User: Which surface does this antibody Fv cover on its target, an NlpE-like protein from Chitinophaga?

Target: MNILLLYFIMQSNPVTQDKLYSHTETECSVWYTIKKKWSLNLKEHGTFSLKFSKEDTRYKKGTESDFLGTWVNKNDTILLTVSAPLPNDCGFKNASYILSKDTLKSLMTGNICLPAILEPVKIGTGN

Starting Fv: VH: QVQLVQSGAEVKKPGASVKVSCKGSGYTFDDNLMHWVRQAPGQRLEWIGEIIVYKGKAYYNQKFKGRVTLTVDISASTAYMELSSLRSEDTAVYYCARDELLPFGPAGIAVWGQGTLVTVSS VL: DVVMTQSPLSLPVTPGEPASISCRSSQSLVSSTGNKRLNWYLQKPGQSPQLLIYGASNRASGVPDRFSGSGSGTDFTLKISRVEAEDVGVYYCMQKLHGPITFGQGTKVEIK

Predicted structure:
Amino acid sequence: MNILLLYFIMQSNPVTQDKLYSHTETECSVWYTIKKKWSLNLKEHGTFSLKFSKEDTRYKKGTESDFLGTWVNKNDTILLTVSAPLPNDCGFKNASYILSKDTLKSLMTGNICLPAILEPVKIGTGN
Amino acid sequence: QVQLVQSGAEVKKPGASVKVSCKGSGYTFDDNLMHWVRQAPGQRLEWIGEIIVYKGKAYYNQKFKGRVTLTVDISASTAYMELSSLRSEDTAVYYCARDELLPFGPAGIAVWGQGTLVTVSS
Amino acid sequence: DVVMTQSPLSLPVTPGEPASISCRSSQSLVSSTGNKRLNWYLQKPGQSPQLLIYGASNRASGVPDRFSGSGSGTDFTLKISRVEAEDVGVYYCMQKLHGPITFGQGTKVEIK
Repeated sequence: MNILLLYFIMQSNPVTQDKLYSHTETECSVWYTIKKKWSLNLKEHGTFSLKFSKEDTRYKKGTESDFLGTWVNKNDTILLTVSAPLPNDCGFKNASYILSKDTLKSLMTGNICLPAILEPVKIGTGN
Repeated sequence: QVQLVQSGAEVKKPGASVKVSCKGSGYTFDDNLMHWVRQAPGQRLEWIGEIIVYKGKAYYNQKFKGRVTLTVDISASTAYMELSSLRSEDTAVYYCARDELLPFGPAGIAVWGQGTLVTVSS
Repeated sequence: DVVMTQSPLSLPVTPGEPASISCRSSQSLVSSTGNKRLNWYLQKPGQSPQLLIYGASNRASGVPDRFSGSGSGTDFTLKISRVEAEDVGVYYCMQKLHGPITFGQGTKVEIK
């Protein structure tokens, strides 16, 4: 392998860190607690994973859903396009978030599968 | 394939008790809640209560508290509703219904038994 | 208890035409997290109720796309875009936000 070509390849494709976001919603009543958690990973090469989990103390088992797809950043608008699963129970293929001070805020309302806000996940101390 | 099969019709006198059974099949019985709902002739549906199957913990409509008991036998995949101190206004079709947790919203009461007619007459 | 009020109570329809059913609640059915705790059921003649719509707008598994739900707050609507003969029966709204769970009076849909 050519050393200059290898060096160029390493410089042309710098490793960037994944961007991690999460959001938790909790609904409490006298009889039960419902906890929903979203975990979004915007991966460095333009793919994403979105994990959704729901627990409800009235049910023995919670639920989990995983969405995969691609993302782009266009003028601080994060555009998500789902590639799996399709069709999905949420009936969505696209989602848009505005990036504001490290927080993603939804440009869509009324979708029960997507949170209105996603907060950045802190990376460990000293890293 | 999910089914709830209830016990047969009953005729009771005022002051008696009735116990309706509801056998579930086609799913893991203790994964879900069971609700009980009744419908008097020509009337709307009326929620009686729910039981968290894996805990055996029941919650009741205050209208029926003190007269209704919800129980389960997980090994038999069967839920029971017992209503005591029966009155003529308790004449209704009694339904069991399975609650299901969905990923993106509570479906609530989704799969219903065939109903059990309880007639209270003197 | 939350009072659920349906309109109309009787709805004769011609097959192929649209139908619309209103449900109004005495309290908001929107949870603190924005979820709408309103379901629609169909009870066909001689049958148990069946779930049509949950969370105000989500079709249950196996429900045809001619059924749609909408609304928020205290006002909700079920629409059938083209009524078929198999759609006859009594339609109920139900709330599951406030204890006890309560149902509307029912709307009887029948072919005229």

Model: It covers several strands and their neighboring loops. All structures and outcomes here come from computation, and none from measurement. Numbering is sequential along each chain, with HC for the antibody's heavy chain and LC for its light chain.

The three HC binding loops gather around the target loop from Thr57 to Lys60, and CDR-H3 extends toward target Phe52 and Phe67. LC CDR-L1 meets target Glu25 and Glu27. Each variant is built on and compared with the reference, meaning the best design so far.

User: What does HC I52Y/D99R do?

Model: Predicted binding is reduced. In the reference, HC Ile52 in CDR-H2 rests against target Arg58, and HC Asp99 in CDR-H3 hydrogen-bonds to target Tyr59. The variant cannot be placed reliably, so its contacts are unknown. Crowding or added positive charge near a basic loop could be responsible.

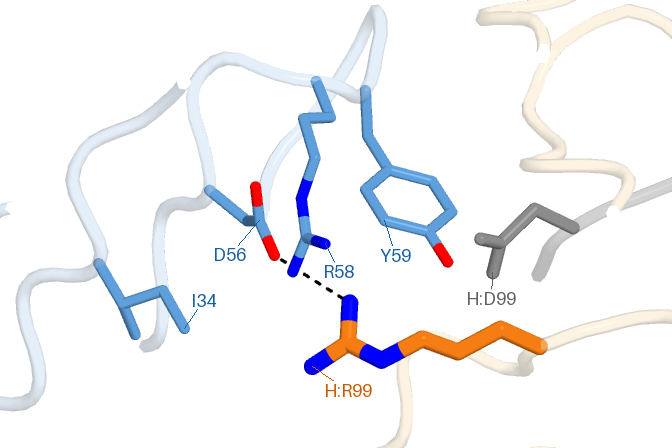
HC D99R near target Asp56, Arg58 and Tyr59, with the old side chain gray, the new one orange and target residues blue. Dashes in these pictures mark polar contacts in a single prediction; some don't hold up in repeat predictions, and the text doesn't count them.

User: And HC D99N/LC L97Y?

Model: Predicted binding is essentially unchanged, so the reference stays. HC Asn99 loses the hydrogen bond and only grazes target Tyr59, while LC position 97 in CDR-L3 hardly reaches target Glu27 with either side chain. HC Leu102 gains contact with target Asp89, and HC Pro103 leaves target Thr63.

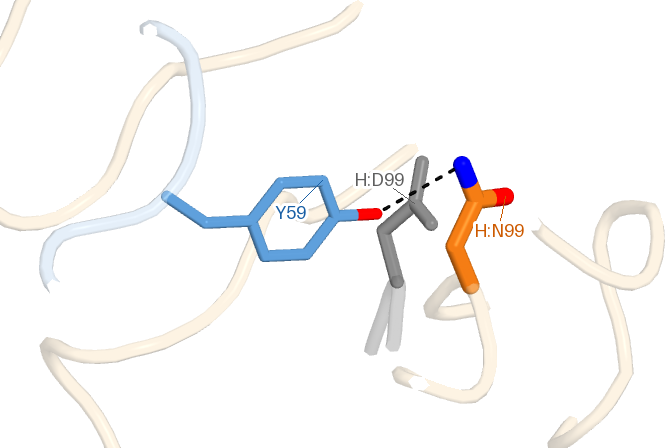
HC D99N beside target Tyr59.

User: How does HC D30W/I52Y fare?

Model: It gives a large predicted loss. Tryptophan cannot keep the salt bridge from HC Asp30 in CDR-H1 to target Lys60, and tyrosine again replaces the isoleucine against target Arg58. No dependable pose emerges. Both variants containing I52Y fare poorly, which casts suspicion on it without isolating it.

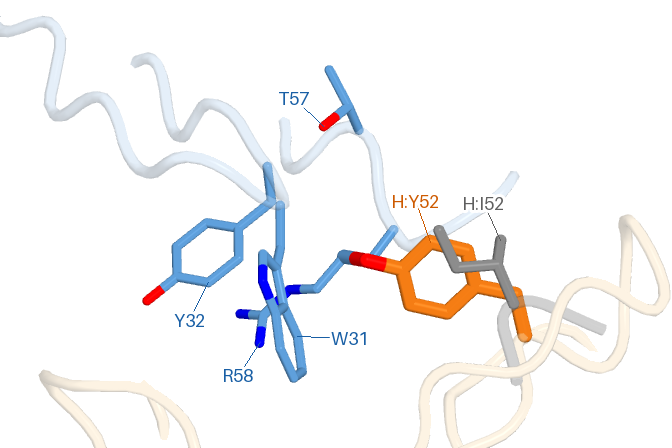
HC I52Y among target Trp31, Tyr32, Thr57 and Arg58.

User: What about HC G105I/LC I101L?

Model: The calculation favors it, and it becomes the reference. HC Gly105 in CDR-H3 only skims the target, whereas isoleucine lies against target Asp89 and Ile112 and hydrogen-bonds to Asp89 through its backbone. LC position 101 in CDR-L3 has no consistent contact before or after, so the HC replacement is the likelier cause, though the two are not separated.

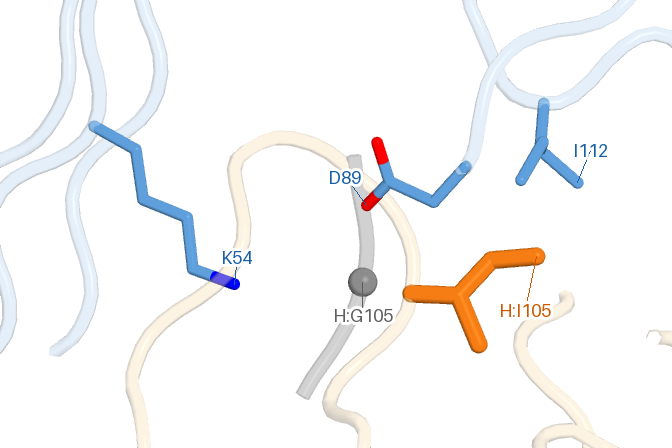
HC G105I with target Lys54, Asp89 and Ile112.

User: What happens with HC L33K/E50D?

Model: It is predicted to destabilize the complex severely. HC Leu33 in CDR-H1 touches target Arg58 and Tyr59, but lysine keeps only Tyr59, perhaps repelled by the arginine. The shorter HC Asp50 in CDR-H2 loses glutamate's faint contact with target Trp31 and Arg58. Packing also disappears between HC Tyr59 and target Trp31, and between HC Ile105 and target Asp89.

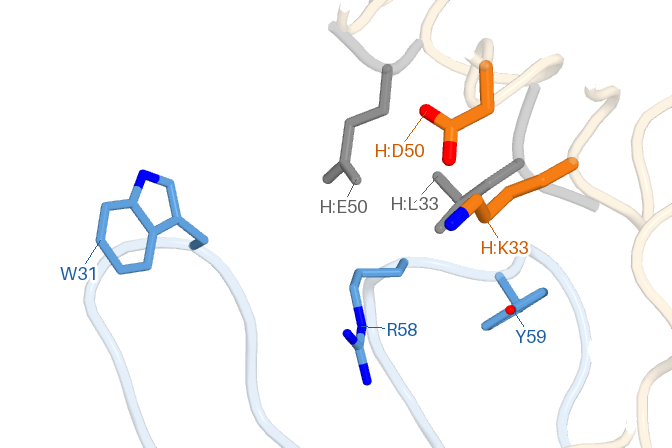
HC L33K/E50D near target Trp31, Arg58 and Tyr59.

User: And HC F104K/LC T33V?

Model: The result is a predicted loss. HC Phe104 in CDR-H3 sits in a largely nonpolar patch that includes target Phe52, Phe67, Cys90 and Cys113. Lysine retains the cysteines but loses both aromatic rings, and its charge probably suits the patch poorly. LC Val33 in CDR-L1 meets target Glu27 more closely than threonine does, with an unknown share in the outcome.

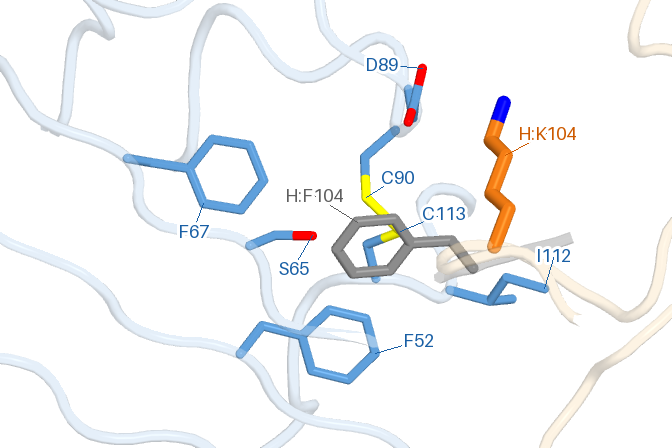
HC F104K with target residues including Phe52, Phe67, Cys90 and Cys113.

User: What does HC D30E do alone?

Model: The calculation disfavors it. Both acids form a salt bridge with target Lys60, but aspartate also nestles against that lysine, and glutamate here does not. The extra methylene may spoil the fit even though the charge is preserved.

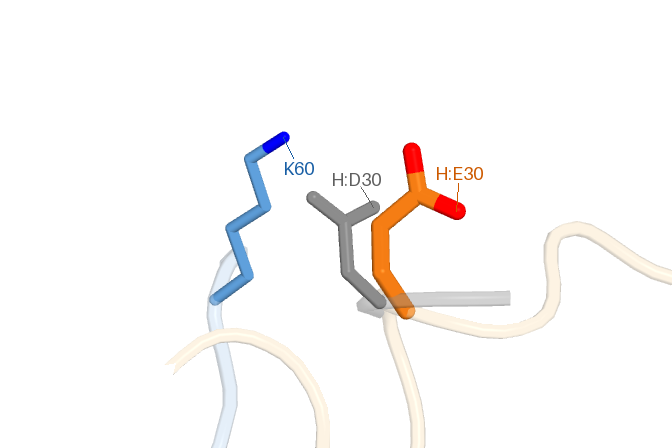
HC D30E beside target Lys60.

User: How about HC K55N?

Model: It is about neutral in the calculation and is not kept. HC Lys55 in CDR-H2 hydrogen-bonds to the backbone of target Thr57, while the shorter asparagine makes no lasting contact. New interactions elsewhere, including a salt bridge from HC Glu50 to target Arg58, may compensate.

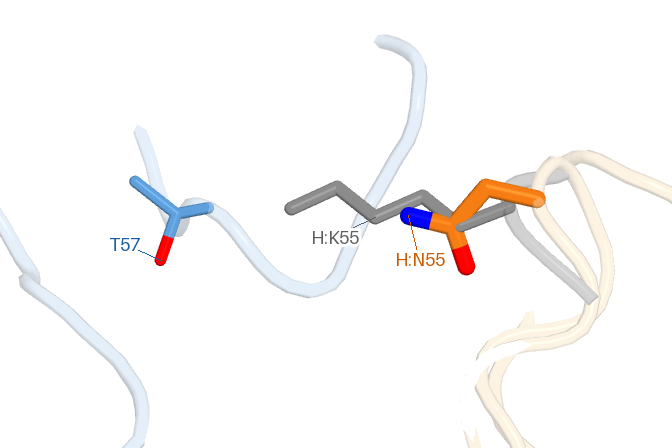
HC K55N beside target Thr57.

User: And HC L102P?

Model: Predicted binding is sharply reduced. HC Leu102 in CDR-H3 touches target Asp89 and hydrogen-bonds through its backbone to target Lys54. The variant has no trustworthy pose to inspect, but proline lacks an amide hydrogen and restricts the backbone, either of which could disrupt this loop.

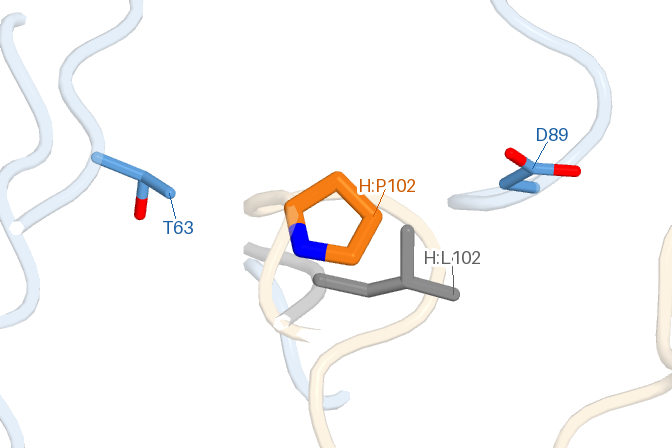
HC L102P with target Thr63 and Asp89.

User: What comes of LC K96D/G99L?

Model: It brings a predicted gain, and both CDR-L3 replacements join the reference. LC Lys96 places a positive charge near target Arg58, and aspartate removes that likely repulsion without forming a salt bridge. LC Leu99 leans on target Trp31, where glycine offers no steady contact. LC Ser31 and Thr33 also gain hydrogen bonds to target Glu27. Either replacement, or both, could account for the gain.

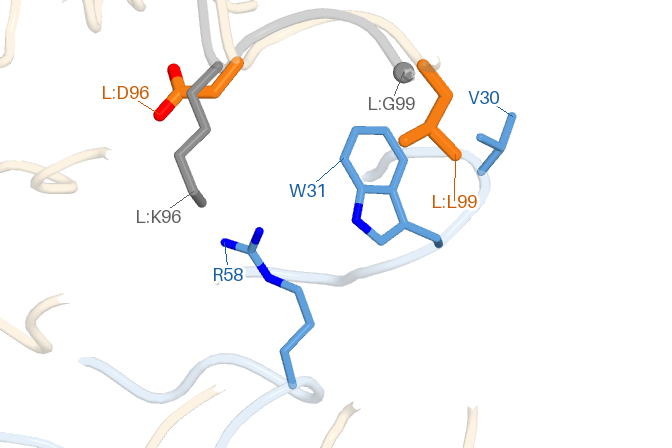
LC K96D/G99L near target Val30, Trp31 and Arg58.

User: What does HC L33P do?

Model: It is predicted to stabilize the complex and is carried forward. Proline contacts target Arg58 and Tyr59, as leucine does. The difference lies nearby: HC Asp31 gains a backbone hydrogen bond and a salt bridge with target Lys60, and HC Asp30 settles against that lysine. Proline may hold CDR-H1 in a shape that presents these acids well.

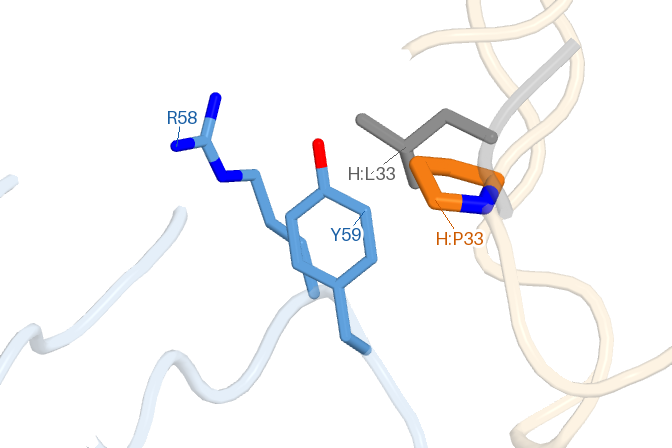
HC L33P with target Arg58 and Tyr59.

User: And LC L99I?

Model: There is no clear predicted gain or loss, and leucine stays. Isoleucine gives up target Val30 but keeps Trp31, suggesting that the tryptophan is the more important partner.

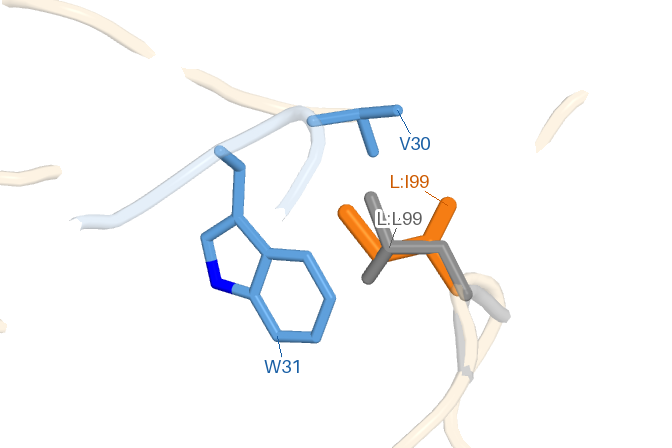
LC L99I beside target Val30 and Trp31.

User: How does HC L102W/F104N compare?

Model: This pair is disfavored by the calculation. HC Trp102 loses the backbone hydrogen bond to target Lys54. The small, polar HC Asn104 bonds to the backbone of target Asp89 but abandons the nonpolar patch, and HC Ile105 lets go of Asp89. This fits a preference for a hydrophobic ring at HC position 104, although neither variant changes that position alone.

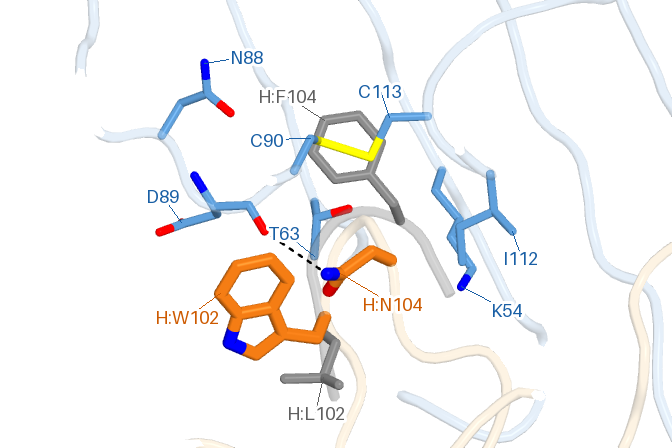
HC L102W/F104N with target residues including Lys54, Thr63, Asp89 and Cys113.

User: What about HC D99M?

Model: Predicted binding stays about level, so the reference holds. Methionine gives up aspartate's hydrogen bond to target Tyr59 but lies along both Arg58 and Tyr59. Broader packing plausibly offsets the lost polar contact.

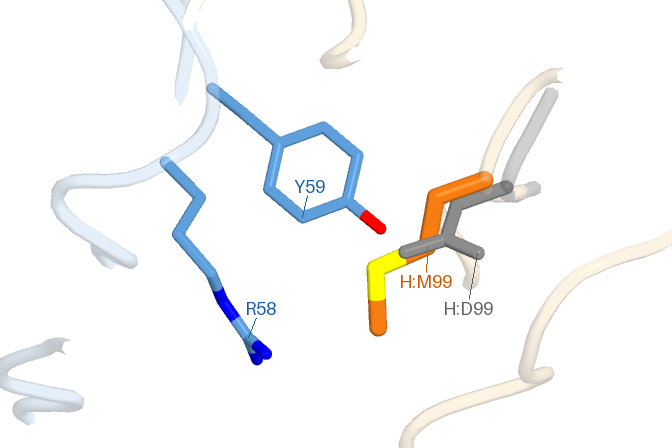
HC D99M beside target Arg58 and Tyr59.

User: And HC N32Y/K55E?

Model: The calculation shows little preference, and neither replacement is kept. HC position 32 in CDR-H1 touches target Tyr59 with either side chain. HC Glu55 loses the bond to the backbone of target Thr57, which again appears dispensable. HC Asp31 also loses its salt bridge to target Lys60, and the contacts do not explain why this costs so little.

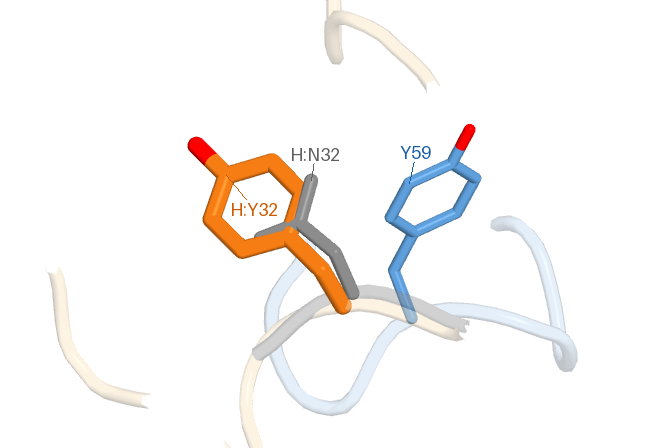
HC N32Y beside target Tyr59.

User: What is the outcome for HC D31Y/P103N?

Model: It is predicted to destabilize the complex. HC Tyr31 keeps the backbone bond to target Lys60 but cannot form aspartate's salt bridges with Lys60 and Lys61. In CDR-H3, HC Asn103 exchanges proline's backbone bond to target Thr63 for a bond to the backbone of Asp89, while HC Phe104 loses target Phe67. Lost charge pairing and a shifted loop may both contribute.

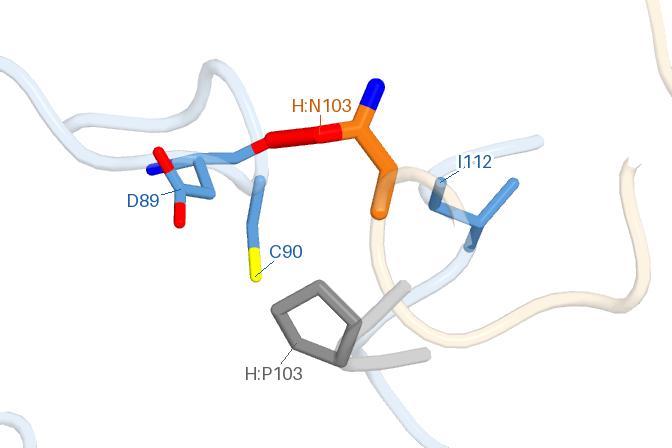
HC P103N near target Asp89, Cys90 and Ile112, with the old binder laid onto the new pose.

User: And HC D30E/LC L99E?

Model: Predicted binding is reduced. HC Glu30 keeps both packing and a salt bridge with target Lys60, but neighboring HC Asp31 loses its bridge to that lysine. LC Glu99 touches and hydrogen-bonds to target Trp31 while leaving Val30. Since D30E is disfavored alone in an earlier reference, the LC replacement cannot be assigned the blame.

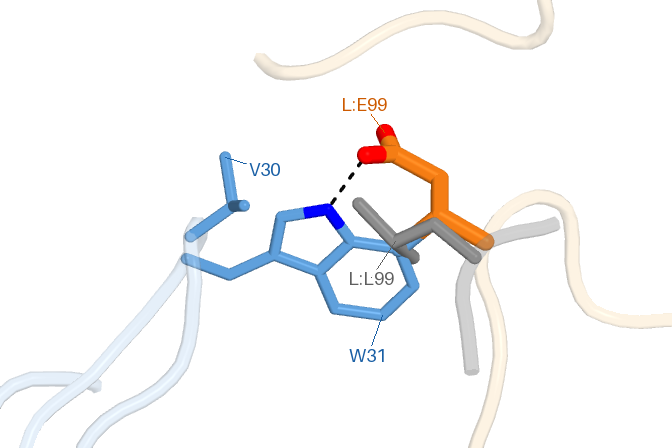
LC L99E beside target Val30 and Trp31.

User: Which design is best overall?

Model: It carries HC L33P/G105I and LC K96D/G99L/I101L. Its predicted binding is greatly improved over the start, with moderate confidence in the modelled interface.

Its sequence: VH: QVQLVQSGAEVKKPGASVKVSCKGSGYTFDDNPMHWVRQAPGQRLEWIGEIIVYKGKAYYNQKFKGRVTLTVDISASTAYMELSSLRSEDTAVYYCARDELLPFIPAGIAVWGQGTLVTVSS VL: DVVMTQSPLSLPVTPGEPASISCRSSQSLVSSTGNKRLNWYLQKPGQSPQLLIYGASNRASGVPDRFSGSGSGTDFTLKISRVEAEDVGVYYCMQDLHLPLTFGQGTKVEIK

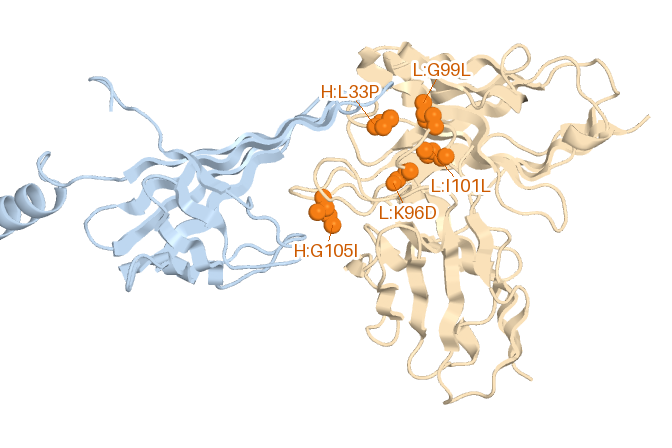
The whole final complex, with the target pale blue, the binder pale orange and side chains that differ from the start as orange spheres.

User: What does this target want from a binder?

Model: The predictions favor acids facing target Lys60 and Lys61, at HC positions 30 and 31, with aspartate preferred over glutamate at 30. Against target Arg58 and Tyr59, they favor proline over leucine at HC position 33, alongside the nonpolar HC Ile52.

In CDR-H3, the favored designs keep HC Leu102 and Pro103 with their backbone hydrogen bonds, set the ring of HC Phe104 against target Phe52, Phe67 and the cysteines, and place HC Ile105 by target Asp89. Target Trp31 suits an aliphatic side chain, leucine or isoleucine, at LC position 99. HC position 55 is tolerant, and HC position 99 accepts asparagine or methionine.

The calculation argues most directly against proline at HC position 102. Paired replacements also suggest avoiding a polar or charged residue at HC position 104, bulky aromatics at HC positions 30 and 52, and positive side chains near target Arg58 at HC positions 33 and 99 or LC position 96.